Designing a minibinder against a Cetobacterium DUF4402 protein

The target is a DUF4402 domain-containing protein from Cetobacterium.

Target sequence: MKKILIFSFLLAATSISYSALENSAVESTMNITATIIKPLTVQVDGALDFGNILASSTSHAYSSFTVKGEENAKVKISFDNLSSDGSSFTVPIYSNNKDFFNITFNCTAKNNPGNLLNHTNNTIILTDGGENTLSIAATAQPRKDQTPGKYTGQITMRATYE

Starting binder sequence: MKRYYADIFEIDVLNDDVDVIGIFVEGEEKDGKVYYILGIVYKKNGKLKAVEIDIETDKNTKKVTLKVKLN

Predicted structure:
Amino acid sequence: MKKILIFSFLLAATSISYSALENSAVESTMNITATIIKPLTVQVDGALDFGNILASSTSHAYSSFTVKGEENAKVKISFDNLSSDGSSFTVPIYSNNKDFFNITFNCTAKNNPGNLLNHTNNTIILTDGGENTLSIAATAQPRKDQTPGKYTGQITMRATYE
Amino acid sequence: MKRYYADIFEIDVLNDDVDVIGIFVEGEEKDGKVYYILGIVYKKNGKLKAVEIDIETDKNTKKVTLKVKLN
């Protein structure tokens, strides 16, 4: 072929070095792997609604979050308004009439419903089907002098793969 | 029937048509007694539900077994 004759002629002056380079060629293989995992999603399963409550009374409300993602993956859970020293979280709720009070809440994962999540126990496992449900139990105790009216606030949960 | 554990409680949920999501225990000790509030969060027929159960013990009680049917 014309290309081979051209390479042979050009390499006549460098044929020893080109043949030596060609005969001294080495190779090695690096395997490449990658795993694509499911993205995390978080669904709020219902509002945390205390309904109509009385000042100086203690009331409870319940709700849940559902986390979905890669089956059997470990997921770290955190809440924004955490100032807990233990196993409870505190969230302020506000009236339009410039008053507020704090609610507290506890959180537990479905696969261990008696075990409270906190700032050190904050990892869950996405069981069969790649999900876990986190229960929320909240307590409200408005002051004796709490301003009547509607109070609102928010709980924000973050989930990340570990 | 499934058995769950929370604080001093062993809780037997007798019906199989529920999905227990969380169990919560609060207790207040007064005059040698403990006044517990036991909250159970569950799903039944795709609906989120909760029940509260009030339980009084003496302060030396270390274990209570409950049998419940969640409606």

All complexes here are models, and the binding outcomes are predicted from them rather than measured.

1. Asparagine in place of Gly22, on the binder's third strand, comes out behind in the prediction. Neither this variant nor the starting binder can be placed reliably on the target, so contacts cannot explain the difference. The starting sequence remains the working design.

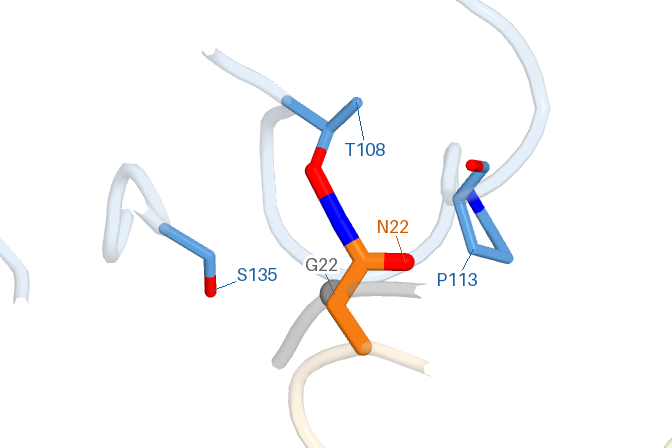
Asparagine (orange) in place of binder Gly22 (gray), with target Thr108, Pro113 and Ser135 (blue). The close-ups each come from a single predicted structure, whose polar contacts are dashed; the text goes by what most predictions agree on, which may be fewer bonds.

2. With phenylalanine in place of Glu26, further along that strand, predicted binding is far stronger. The binder now takes a well-defined position, with Phe26 against target His60. An aromatic face probably suits the histidine ring better than a charged carboxylate does. This variant becomes the working design.

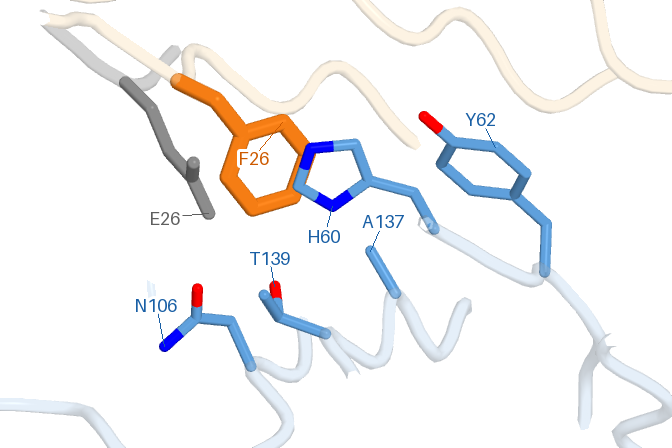
Phenylalanine in place of binder Glu26, with target His60, Tyr62 and Ala137.

3. Isoleucine in place of Gly39, on the binder's fourth strand, is strongly disfavored by the calculation. The glycine only grazes target Tyr62, and with isoleucine the model finds no reliable binding arrangement. There may be too little room for a branched side chain.

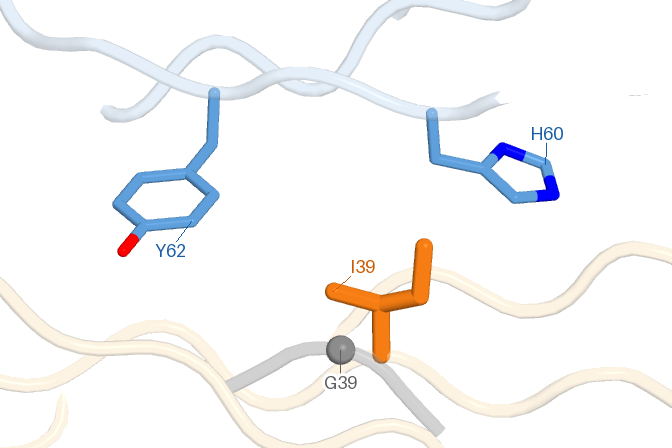
Isoleucine in place of binder Gly39, with target His60 and Tyr62.

4. Tyrosine in place of binder Gly22 is predicted to destabilize the complex greatly. In the working design, the glycine backbone hydrogen-bonds to target Ser135, while the variant has no dependable placement. A bulky ring likely obstructs this close approach.

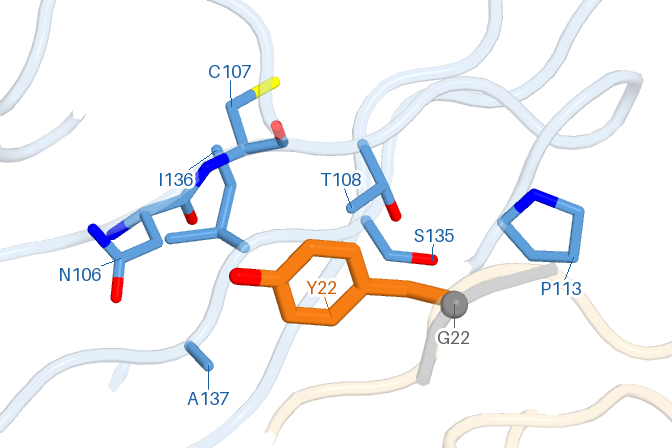
Tyrosine in place of binder Gly22, overlaid on the working design's pose, with target Thr108, Pro113 and Ser135.

5. Lysine in place of Ile37, on the binder's fourth strand, leaves predicted binding about the same. Both residues rest against target His60, lysine presumably using the hydrocarbon part of its side chain. Binder Ile23 loses its packing with target Pro113 at no evident net cost. The working design keeps isoleucine.

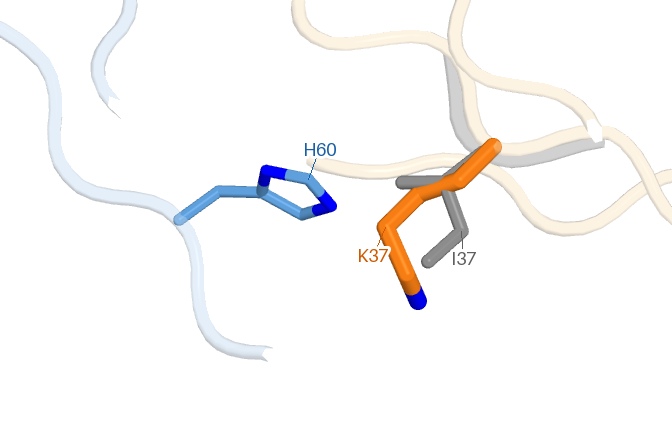
Lysine in place of binder Ile37, with target His60.

6. Asparagine in place of Lys43, also on the fourth strand, comes out roughly level in the prediction. The lysine forms a salt bridge with target Asp45 and a hydrogen bond to target Thr66, whereas asparagine makes no lasting contact. Such polar pairings may barely repay the cost of shedding water. The mutation is not carried forward.

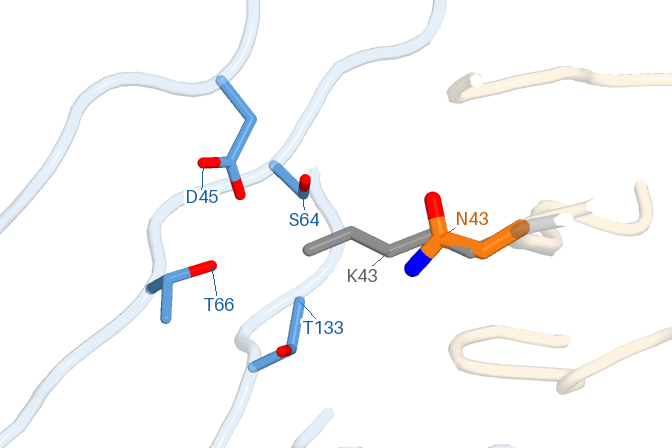
Asparagine in place of binder Lys43, with target Asp45 and Thr66.

7. Predicted binding is much weaker with serine in place of binder Gly22. Serine only brushes target Thr108, Ala109, Pro113 and Ser135, and the backbone hydrogen bonds from binder positions 21 and 22 to Ser135 disappear. Binder Tyr4 and Asp19 also lose their packing against target Pro113 and Lys110, respectively. Even a small side chain seems to push the strand away.

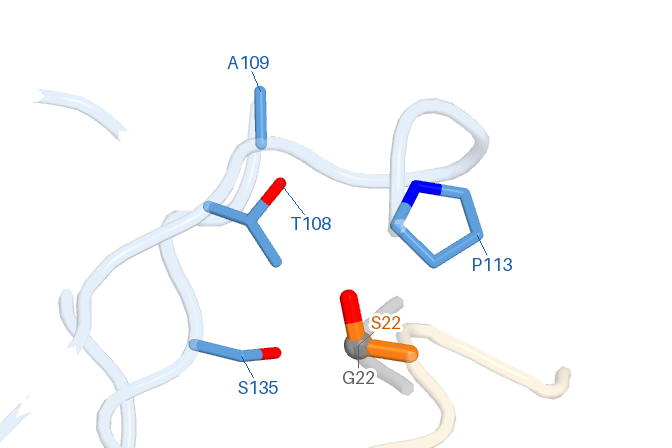
Serine in place of binder Gly22, with target Thr108, Ala109, Pro113 and Ser135.

8. Threonine in place of binder Phe26 is computed to be highly unfavorable. Without the ring that lies against target His60, the binder's position becomes uncertain. Threonine is probably too short and polar to supply the same packing surface.

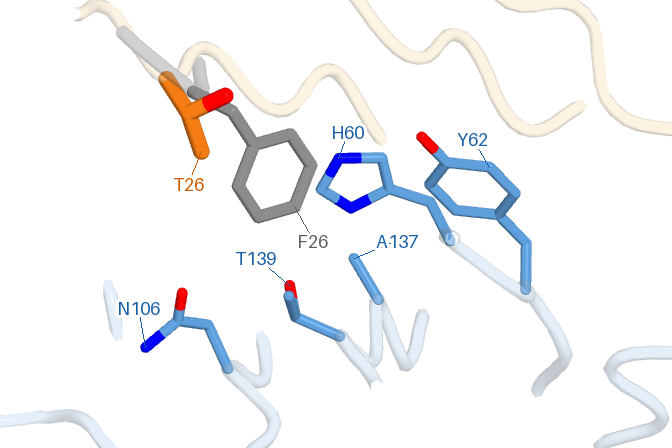
Threonine in place of binder Phe26, with target His60, Tyr62 and Ala137.

9. Histidine in place of binder Phe26 comes out far behind in the prediction. It keeps neither the packing against target His60 nor any other persistent contact. Aromatic character alone appears insufficient, perhaps because histidine's ring is smaller and more polar than phenylalanine's.

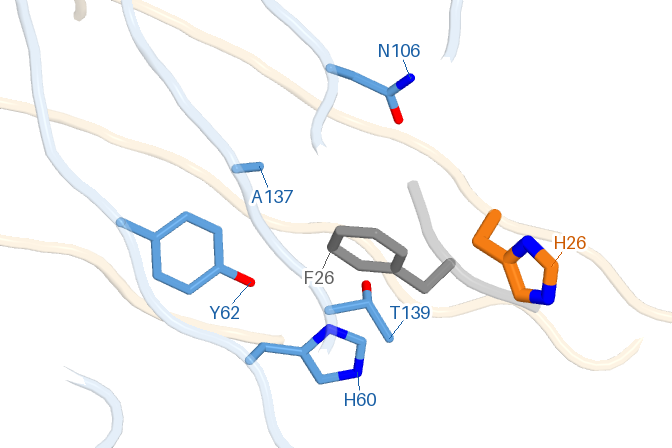
Histidine in place of binder Phe26, with target His60, Tyr62 and Ala137.

10. The calculation heavily disfavors valine in place of binder Phe26. Where phenylalanine meets target His60, valine leaves the complex without a clear arrangement. Since valine is nonpolar, the variants at this position together suggest a need for reach and breadth as well as hydrophobicity.

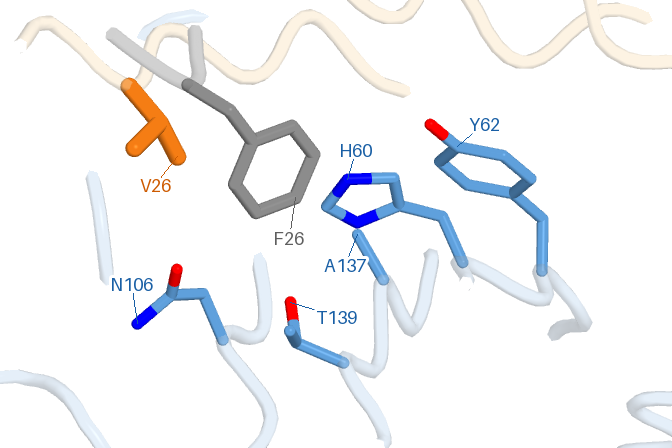
Valine in place of binder Phe26, with target His60, Tyr62 and Ala137.

11. Glutamine in place of Phe24, on the binder's third strand, gives weaker predicted binding. The phenylalanine nestles among target Tyr62, Asn106, Cys107, Thr108, Leu116, Ser135, Ile136 and Ala137, of which glutamine retains only Ala137. Binder Ile21 gains packing against target Ser135, but packing against target Lys110 and Pro113 is lost. A flexible amide seems a poor filler for this patch.

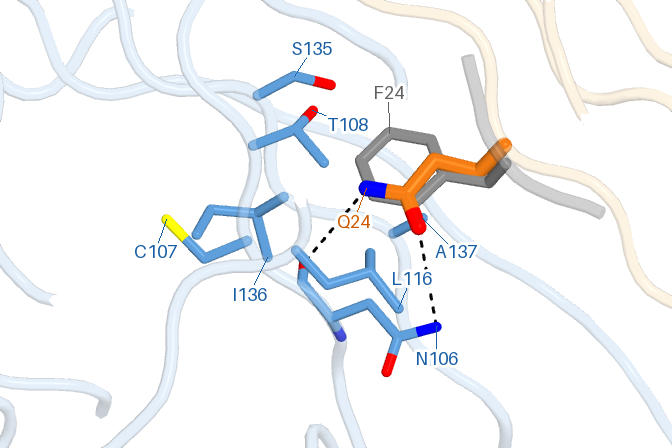
Glutamine in place of binder Phe24, with target Asn106, Thr108, Leu116 and Ala137.

12. Glutamate in place of Leu48, on the binder's fifth strand, is predicted to destabilize the complex severely. Leucine sits against target Asp45, Ser63 and Ser64, while the variant cannot be positioned with confidence. Repulsion from the negatively charged Asp45 is a plausible cause, along with lost nonpolar packing.

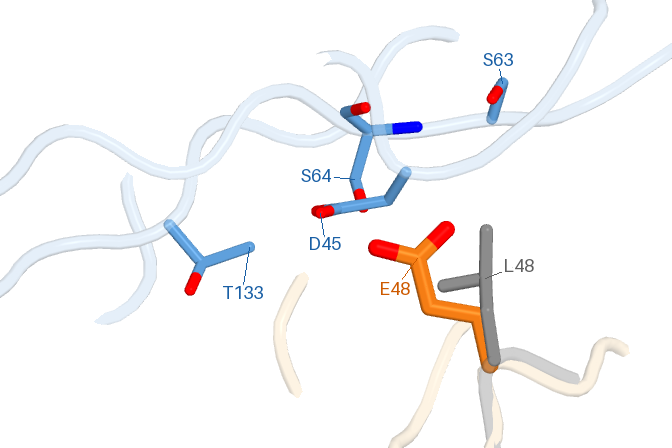
Glutamate in place of binder Leu48, overlaid on the working design's pose, with target Asp45, Ser63 and Ser64.

13. Alanine in place of binder Gly22 is computed to be unfavorable, though less so than serine or tyrosine. It makes only glancing contact with target Thr108 and Ser135. Binder Phe26 gains packing against target Tyr62, but both backbone hydrogen bonds to Ser135 vanish, as does packing by binder Tyr4 and Asp19. Apparently even a methyl group is too much here.

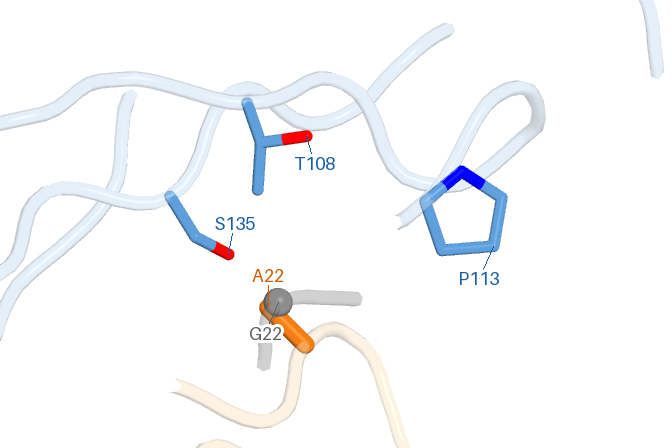
Alanine in place of binder Gly22, with target Thr108, Pro113 and Ser135.

14. With arginine in place of binder Phe24, predicted binding is far weaker. Arginine hydrogen-bonds to target Asn106 and touches Ala137, but gives up the ring's other contacts. Elsewhere, packing shifts from target Lys110 and Pro113 toward Tyr62 and Asp45. The new bond probably cannot make up for removing the ring and bringing a charge into a partly nonpolar patch.

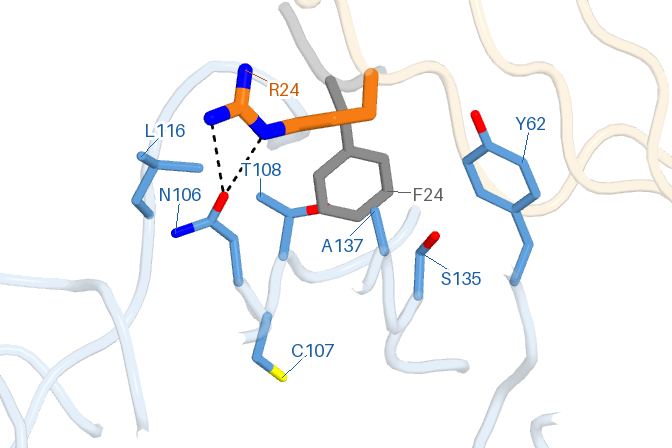
Arginine in place of binder Phe24, with target Tyr62, Asn106, Leu116 and Ala137.

15. Glutamate in place of Asp19, on the binder's third strand, makes little difference to the prediction. Either acid lies against target Lys110 and forms a salt bridge with it, though glutamate also approaches the like-charged target Asp128. Binder Val20 gains contact with target Pro113, while binder Lys43 loses its salt bridge to target Asp45. These effects may be small or may cancel, and Asp19 stays.

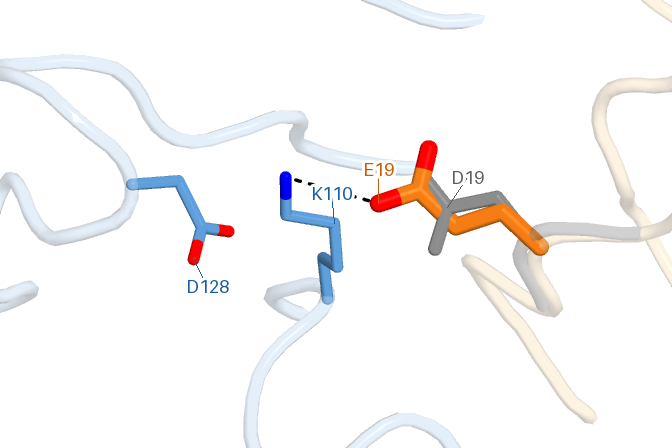
Glutamate in place of binder Asp19, with target Lys110 and Asp128.

16. Serine in place of binder Phe24 is disfavored by the calculation. The ring's broad contact shrinks to a light touch on target Tyr62 and Ala137, and packing elsewhere shifts as it does with arginine. Serine likely leaves the patch unfilled, which appears less costly than inserting a long, charged side chain.

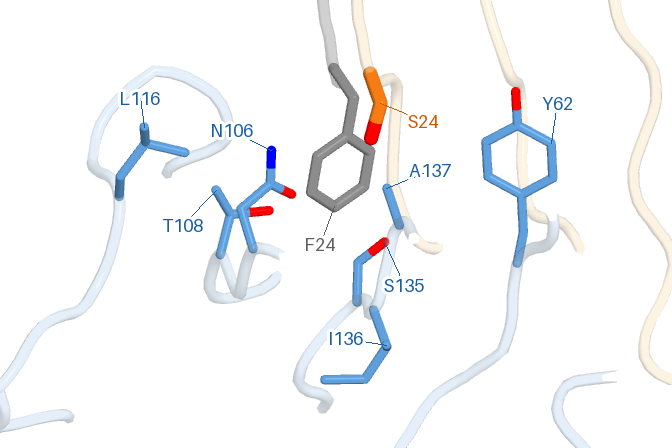
Serine in place of binder Phe24, with target Tyr62, Leu116 and Ala137.

17. Threonine in place of Ile21, on the binder's third strand, comes out far ahead in the prediction. It preserves isoleucine's packing against target Lys110 and Thr133 and the backbone hydrogen bond to target Ser135, and adds a side-chain hydrogen bond to that serine. The gain plausibly comes from keeping a branched shape while offering a hydroxyl to a polar neighbor. This variant becomes the working design.

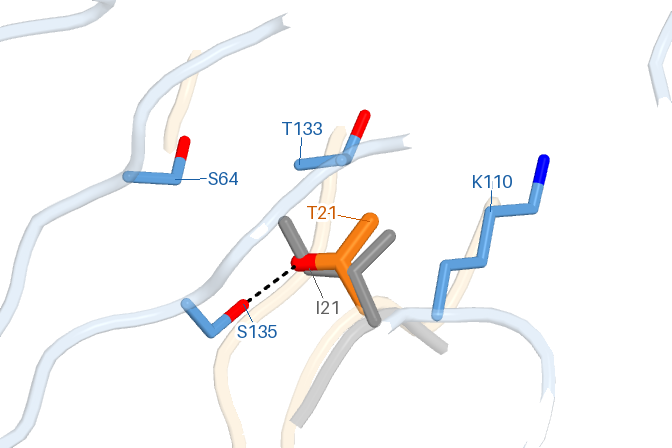
Threonine in place of binder Ile21, with target Lys110, Thr133 and Ser135.

The best design overall carries phenylalanine in place of Glu26 and threonine in place of Ile21. Its predicted binding is far stronger than the starting binder's, and its interface is modeled with confidence.

Final binder sequence: MKRYYADIFEIDVLNDDVDVTGIFVFGEEKDGKVYYILGIVYKKNGKLKAVEIDIETDKNTKKVTLKVKLN

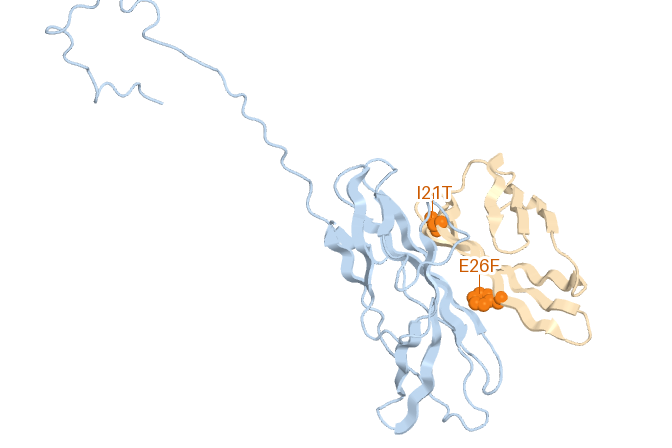
The final complex, with the target pale blue, the binder pale orange and the side chains that differ from the start as orange spheres.

Against this target, the predictions favor an interface built around the binder's third strand. They prefer a broad, nonpolar ring at both positions 24 and 26: Phe24 covers the target patch around Tyr62, Leu116 and Ala137, while Phe26 meets target His60 and Ala137. They also favor a small, branched hydrogen-bonding residue, threonine, at position 21 and glycine at position 22, both engaging target Ser135.

Nearby, the calculation prefers glycine to isoleucine at binder position 39, and leucine to glutamate at position 48, beside target Asp45. Binder positions 19, 37 and 43 tolerate the mutations tried, so a modeled salt bridge such as Lys43's need not be essential. The changes to avoid, by these predictions, are adding a side chain at 22, bulk at 39 or negative charge at 48, and trading either phenylalanine for something smaller or more polar.